Scientist: The target is a DUF6894 domain-containing protein from Rhizobium: MTRYFFDIDNGDGFIPDQMGKNLDRNVEITDEIAQIVTDISNDEINGRDDFRVKVSVRDEAGNPIAVSTMTFATEWLKKES

The starting antibody Fv, numbered sequentially along its heavy (H:) and light (L:) chains, is: VH: EVQLVQSGAEVKKPGASVKVSCKASGYTFTGYSIHWVRQAPGQGLEWMGRIYPQNGKTNYAQKFQGRVTMTRDTSISTAYMELSRLRSDDTAVYYCARGLFDYWGQGTLVTVSS VL: QSVLTQPPSVSEAPRQRVTISCSGSSSNIGVHFVHWYQQLPGKAPKLLIYYEDARAAGVSDRFSGSKSGTSASLAISGLQSEDEADYYCAAIDSSQNETVFGGGTKLTVL

The two are predicted to dock like this:
């Protein structure tokens, strides 16, 4: 088991992970990122046309492990078409 | 239409305090943070801090820690920035800006002189 | 003393292309979104590019942003006299949990 930290940048603010989580496999890291992104999307997207979140994963020594970006973007289509 | 309208220019003496208001309209006020940024004459942009109107949580730039207070009144969709113990190098235009800095107030000139 | 480093000025002829660099570190540009602002003389700053490469509403496709490693770039093609302004990059810096701006770049056309 290795302890990983999941830091969040939503463009507006930065939320460093103080607690971390003990995980055994890389698939558990991506599952945790997906959960974080889902929770943020539910809380933050309301009424926005464009929203991005970046999750940066580091180990206990501070080594970078992964960076994941979720993008929500709306393109309004022209009325003439 | 999103708008951020700030209070008018102020002239203060060293040692005084100033409180600048920023009234938001055209969007859900509690859905976005409000940042405060200042610009001294002929200088660049300097971030002072942010407030989350939903819960009132703040994050201040280290340089202003202990001198700045950011508050809000959600009933009138208004954010406030108060800077205390003013000195002449606090002379600047003070801006409020929404979340991603996509909308900015018009700026409030604060002049600190003896 | 800017955490993000921009050239103080750049100049280029009309209809040409210019790039404005923004150099940071692994605690800011390396792991955080970069945003770009235009400030016309006497005006409040205006968002141009956010999330590294997304154009704000009403911004011409002559403006584009990119990021590589700990550096970001704003590119302006087809330069016009109306593009004369100060340009700022910004990102979160996680060492202080603050938003940091670059020192600004004055663009001169001609």
């Amino acid at each position: 088991m290795t302890r990983y930290f999941f830091d969040i940048d939503n463009g507006d603010g930065f939320i460093p992970d103080q607690m971390g989580k003990n995980l055994d496999r890389n698939v558990e890291i991506t599952d945790e990122i997906a959960q974080i992104v889902t929770d943020i999307s539910n809380d933050e997207i309301n009424g926005r046309d464009d929203f991005r979140v970046k999750v940066s994963v580091r180990d206990e020594a501070g080594n970078p492990i992964a960076v994941s970006t979720m993008t929500f973007a709306t393109e309004w289509l022209k009325k003439e078409s | 239409e999103v708008q951020l309208v700030q209070s008018g220019a102020e002239v203060k003496k060293p040692g005084a305090s100033v409180k600048v208001s920023c009234k938001a309209s055209g969007y859900t006020f509690t859905g976005y943070s409000i940042h405060w940024v200042r610009q001294a004459p002929g200088q660049g942009l300097e971030w002072m801090g942010r407030i989350y109107p939903q819960n009132g949580k703040t994050n201040y730039a280290q340089k202003f820690q202990g001198r700045v207070t950011m508050t809000r009144d959600t009933s009138i969709s208004t954010a406030y920035m108060e800077l205390s113990r003013l000195r002449s190098d606090d002379t600047a235009v003070y801006y409020c800006a929404r979340g991603l800095f996509d909308y900015w107030g018009q700026g409030t000139l604060v002049t600190v002189s003896s | 003393q800017s955490v993000l480093t921009q050239p103080p000025s750049v100049s280029e002829a009309p209809r040409q292309r210019v790039t404005i660099s923004c150099s940071g570190s692994s605690s800011n540009i390396g792991v955080h979104f970069v945003h770009w602002y235009q400030q016309l003389p006497g005006k409040a700053p205006k968002l141009l590019i956010y999330y590294e490469d997304a154009r704000a509403a009403g911004v011409s496709d002559r403006f584009s942003g990119s990021k590589s490693g700990t550096s970001a770039s704003l590119a302006i093609s087809g330069l016009q006299s109306e593009d004369e302004a100060d340009y700022y990059c910004a990102a979160i810096d996680s060492s202080q949990n603050e938003t940091v701006f670059g020192g600004g770049t004055k663009l001169t056309v001609l």

Every structure and binding outcome here is predicted rather than measured.

The first mutant pairs H:Y32D with L:H32G. H:Tyr32 grazes target Arg48, while L:His32 hydrogen-bonds to target Asp9 and rests against Phe14. Is binding tighter, looser or the same?

Colleague: About the same, by prediction, so the baseline stays. H:Asp32 forms a salt bridge with target Arg48 but sits near the like-charged Asp12, and L:Gly32 gives up the histidine's hydrogen bond and packing. Gains and losses may cancel.

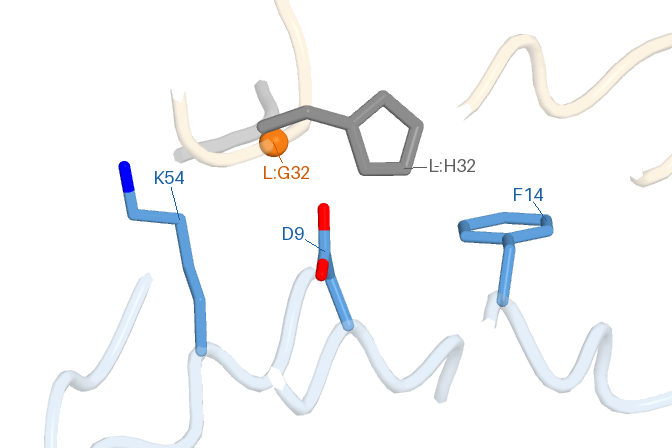
L:H32G with target Asp9, Phe14 and Lys54, showing the old side chain in gray, the new in orange and target residues in blue. These views use one predicted model apiece and draw its polar contacts as dashes; the text goes by what most predictions agree on, which may be fewer bonds.

Scientist: Keep or cut H:G31Q, H:Y52G and L:Y51M? The heavy positions contact little, while L:Tyr51 hydrogen-bonds to the backbone of target Asn10 and Arg52 and lies against Phe51.

Colleague: Cut; predicted binding worsens. No reliable pose emerges, so losing the L:Tyr51 contacts is only a possible cause.

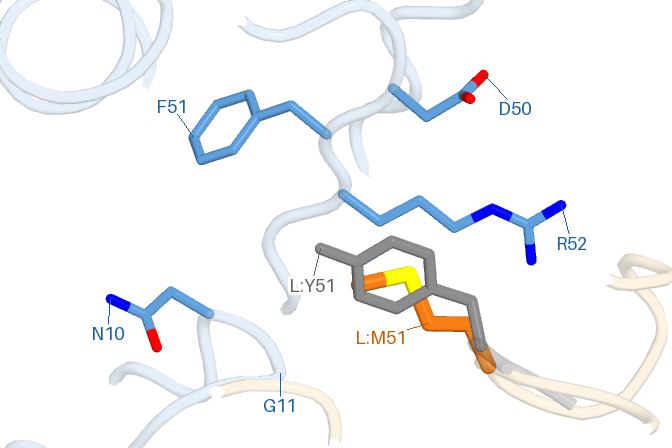
L:Y51M beside target Asn10, Phe51 and Arg52.

Scientist: Would H:Y32M with L:F33L make the complex more or less stable? H:Tyr32 is peripheral, whereas L:Phe33 covers target Asp9, Arg52, Val53, Lys54 and Thr69.

Colleague: Less stable in the model, with no clear placement. Other replacements at H:32 are tolerated on this baseline, which suggests leucine cannot match the broad ring on the target's strands.

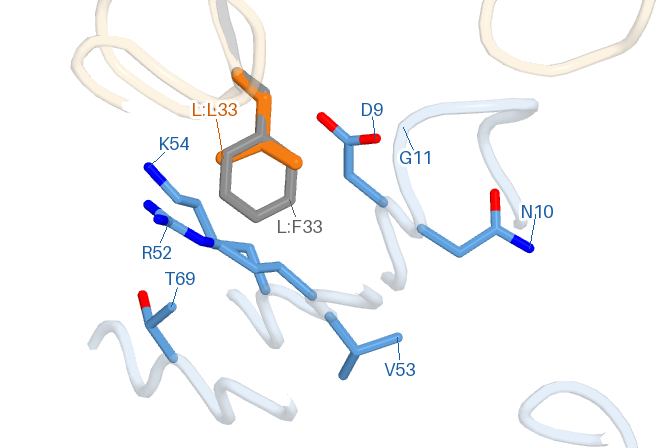
L:F33L overlaid on the earlier pose, with target Asp9, Arg52 and Lys54.

Scientist: Take L:Y50W, L:Y51L and L:E52Q. The tyrosines hydrogen-bond to target Asp50, Asn10 and Arg52, and L:Glu52 pairs with Lys54. Does this retain, exceed or fall short of baseline binding?

Colleague: It is predicted to fall far short, and its pose is uncertain. Removing two hydroxyls and a charge together probably costs this loop too many polar contacts.

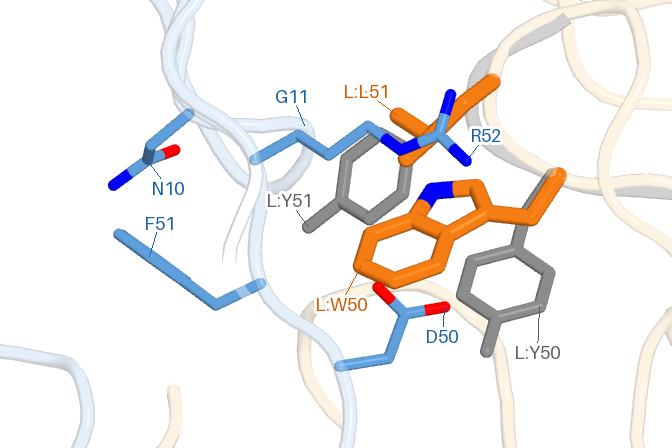
L:Y51L and L:Y50W overlaid on the earlier pose, with target Asn10, Asp50 and Arg52.

Scientist: What is the verdict on H:Y32S alone, removing the ring that skims target Arg48?

Colleague: Much the same predicted binding, so it is not adopted. The serine just brushes target Asp12, and the ring seems to contribute little in this design.

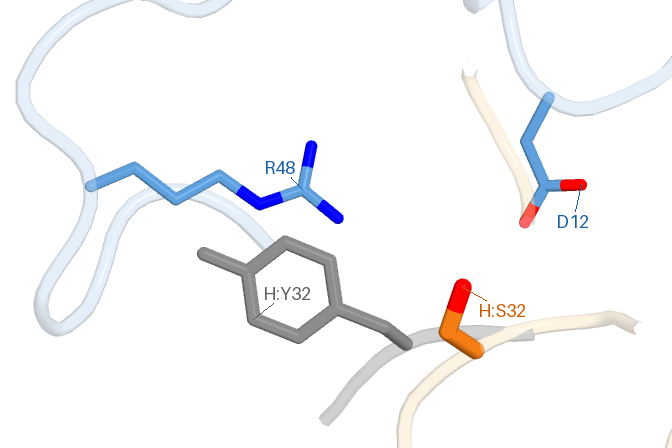
H:Y32S near target Asp12 and Arg48.

Scientist: And your call on H:Y52K? That tyrosine lightly touches target Asp12 and Gly13.

Colleague: Indifferent; computed binding is flat and the baseline stands. The lysine finds no lasting partner, so a nearby aspartate apparently does not guarantee a salt bridge.

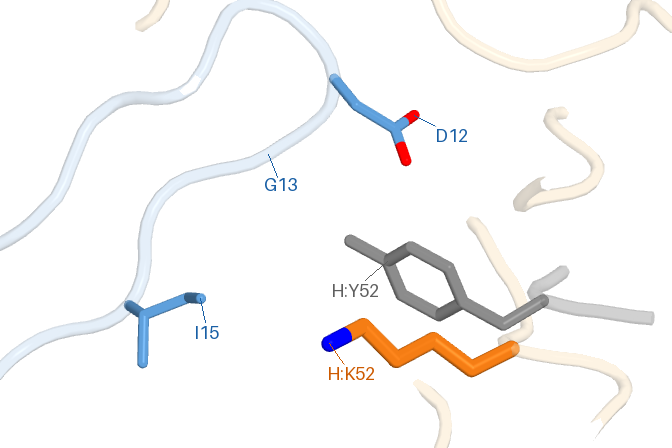
H:Y52K near target Asp12, Gly13 and Ile15.

Scientist: How stable is the complex with L:F33H and L:I92N? L:Phe33 lies across the target's strands, and L:Ile92 meets its Gly13 and Phe14.

Colleague: Far less stable, the prediction says, with no dependable pose. Both hydrophobic residues become polar, and either could be responsible.

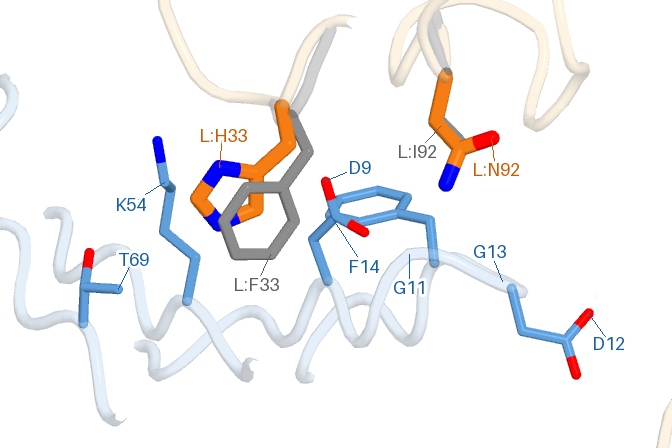
L:F33H and L:I92N overlaid on the earlier pose, with target Asp9, Gly13, Phe14 and Lys54.

Scientist: How do H:G31S, H:F101R and L:I92G compare with the baseline? Of the old residues, only L:Ile92 has steady contacts, with target Gly13 and Phe14.

Colleague: This mutant exceeds it in predicted binding and becomes the baseline. H:Arg101 hydrogen-bonds to the backbone of target Asp12, and H:Ser31 grazes Arg48. L:Gly92 makes no steady contact, but L:His35 now bonds to the backbone of target Gly11. Less bulk may let that target loop settle against hydrogen-bond donors, though no single replacement can take the credit.

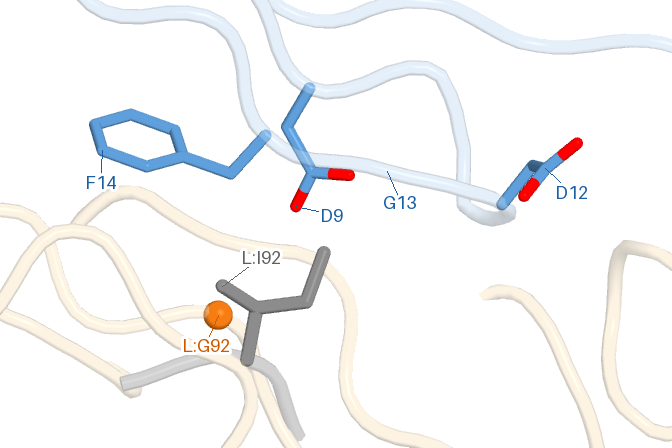
L:I92G beside target Asp12, Gly13 and Phe14.

Scientist: Tighter or looser with L:Y51D? The tyrosine bonds to the backbone of target Asn10 and Arg52 and presses against Gly11, Asp50 and Phe51.

Colleague: Tighter, as modelled, and it is carried forward. L:Asp51 keeps the packing and its own backbone hydrogen bond with target Arg52. The pose shifts: H:Arg50 reaches target Ile15, L:Ser94 bonds to Asp7, and H:Arg101 switches from Asp12 to Asn10, while H:His35 and H:Leu100 lose contacts. A small acidic residue may suit Arg52's surroundings and allow a better overall fit.

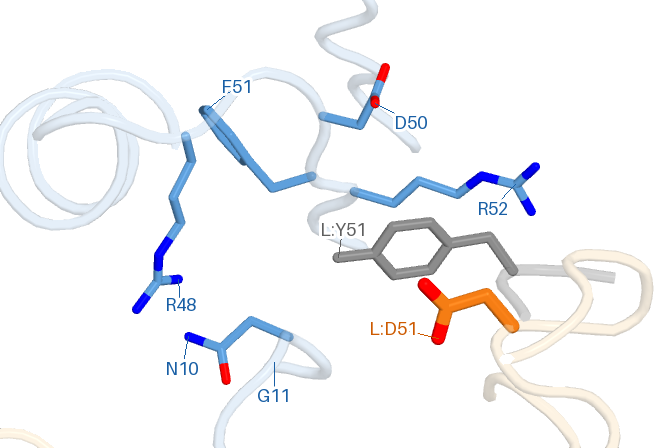
L:Y51D with target Asn10, Asp50, Phe51 and Arg52.

Scientist: Keep or cut L:G92F with L:D93M? Both old residues only brush target Phe14.

Colleague: Cut; expected binding drops sharply. With no trustworthy pose, crowding by the new ring is just a guess.

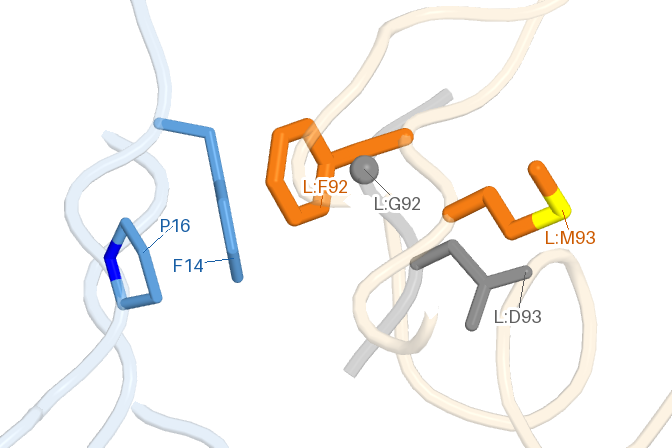
L:G92F and L:D93M near target Phe14 and Pro16.

Scientist: More or less stable with H:Y52F, H:G99S and L:F33H? Both heavy residues skim target Asp12, and L:Phe33 still covers Asp9 and Arg52 through Lys54.

Colleague: Much less stable by computation, and the placement is unresolved. Each mutant lacking L:Phe33 fares worse, which implicates that ring, although it is never replaced alone.

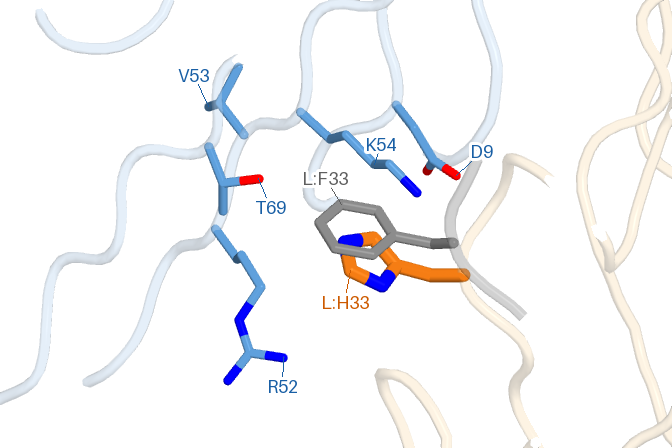
L:F33H with target Asp9, Arg52, Val53 and Lys54.

Scientist: Does L:D51Y with L:G92E retain, exceed or fall short of baseline binding? L:Asp51 holds target Arg52, and L:Gly92 grazes Phe14.

Colleague: It falls short in the prediction. The tyrosine regains target Asn10 and Phe51, and L:Glu92 bonds to the backbone of Phe14. But the pose shifts, and the contacts gained with L:Asp51 disappear, perhaps outweighing these local gains.

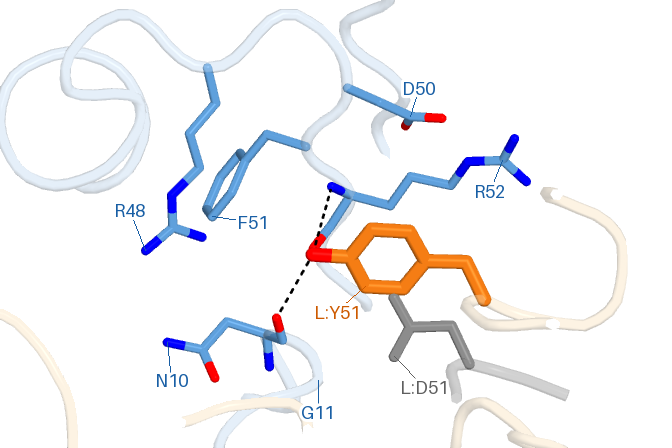
L:D51Y beside target Asn10, Phe51 and Arg52.

Scientist: Your verdict on L:G30L with L:Q96I? Neither old residue has a steady target contact.

Colleague: Predicted tighter, making this the baseline. L:Leu30 just reaches target Pro64, L:Ile96 has no steady partner, and hydrogen bonds from L:Phe33 and L:Ser94 are lost. The contacts do not explain the gain.

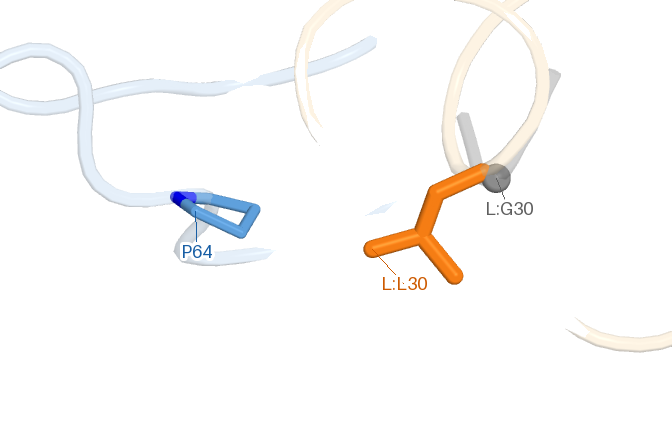
L:G30L near target Pro64.

Scientist: What is your call on L:D51Y with L:E98A? L:Asp51 sits against target Arg52, and L:Glu98 lightly touches Phe14.

Colleague: Cut; modelled binding weakens. The tyrosine adds packing against target Gly11 and Phe51, but H:Tyr32, H:Ser33 and H:Arg50 each lose a contact. As before, the ring may interfere with how the heavy chain sits, though the second replacement could contribute.

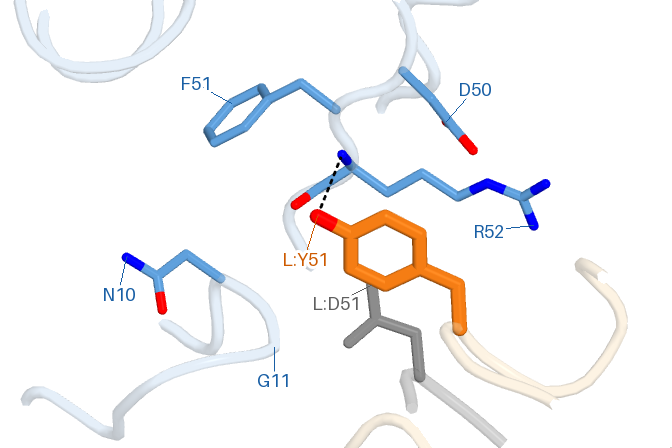
L:D51Y with target Gly11, Phe51 and Arg52.

Scientist: Would H:Y32F, L:D53S and L:E98K raise or lower stability? H:Tyr32 now hydrogen-bonds to target Arg48, L:Asp53 forms a salt bridge with Arg52, and L:Glu98 skims Phe14.

Colleague: Predicted stability falls greatly, so the baseline stays. H:Phe32 still rests on target Arg48 but lacks the bonding hydroxyl, L:Ser53 loses the salt bridge, and L:Lys98 only grazes Phe14. L:His32 also loses its bond to target Asp9. Together these polar losses probably account for the drop.

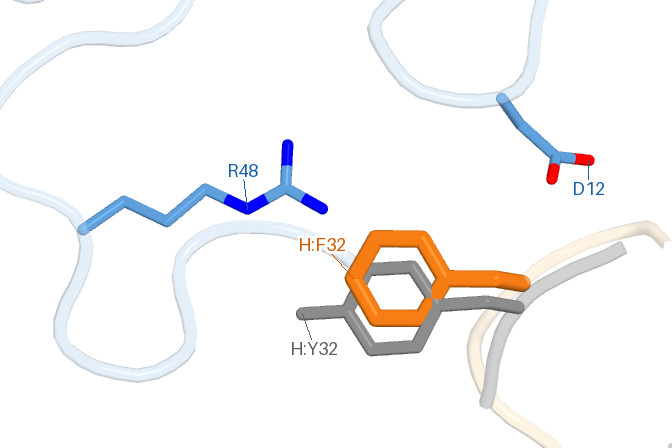
H:Y32F near target Asp12 and Arg48.

Scientist: Which design is best overall?

Colleague: The one carrying H:G31S, H:F101R, L:G30L, L:Y51D, L:I92G and L:Q96I. It is predicted to bind far better than the start, with moderate confidence in its interface: VH: EVQLVQSGAEVKKPGASVKVSCKASGYTFTSYSIHWVRQAPGQGLEWMGRIYPQNGKTNYAQKFQGRVTMTRDTSISTAYMELSRLRSDDTAVYYCARGLRDYWGQGTLVTVSS VL: QSVLTQPPSVSEAPRQRVTISCSGSSSNILVHFVHWYQQLPGKAPKLLIYDEDARAAGVSDRFSGSKSGTSASLAISGLQSEDEADYYCAAGDSSINETVFGGGTKLTVL

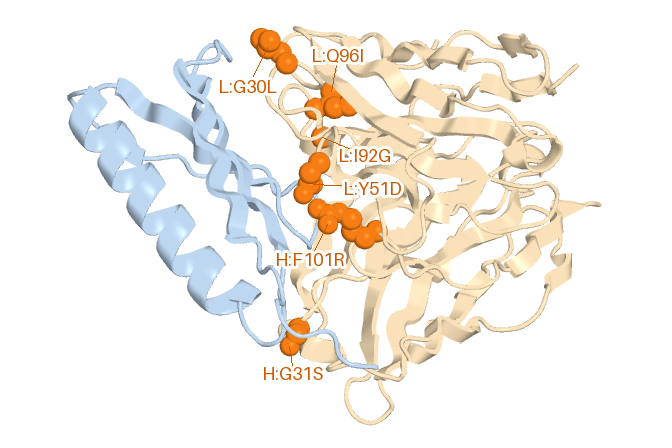
The final complex, with the target pale blue, the binder pale orange and side chains that differ from the start as orange spheres.

Scientist: What does this target want from a binder?

Colleague: The predictions favor a phenyl ring at L:33 across the target's strands, with acidic residues at L:51, L:52 and L:53 facing its Arg52 and Lys54. Aspartate at L:51 is the only gain shown in isolation. They also favor hydrogen-bond donors along the target's Asn10 to Phe14 loop, supplied by H:Ser33, H:His35, H:Arg50 and H:Arg101, with glycine at L:92. In the final pose, H:Tyr32 bonds to target Arg48 and L:His32 to Asp9.

The warnings come from combined replacements and are less certain: avoid leucine or histidine at L:33, renewed bulk at L:51 or L:92, and removing the charges at L:52 and L:53.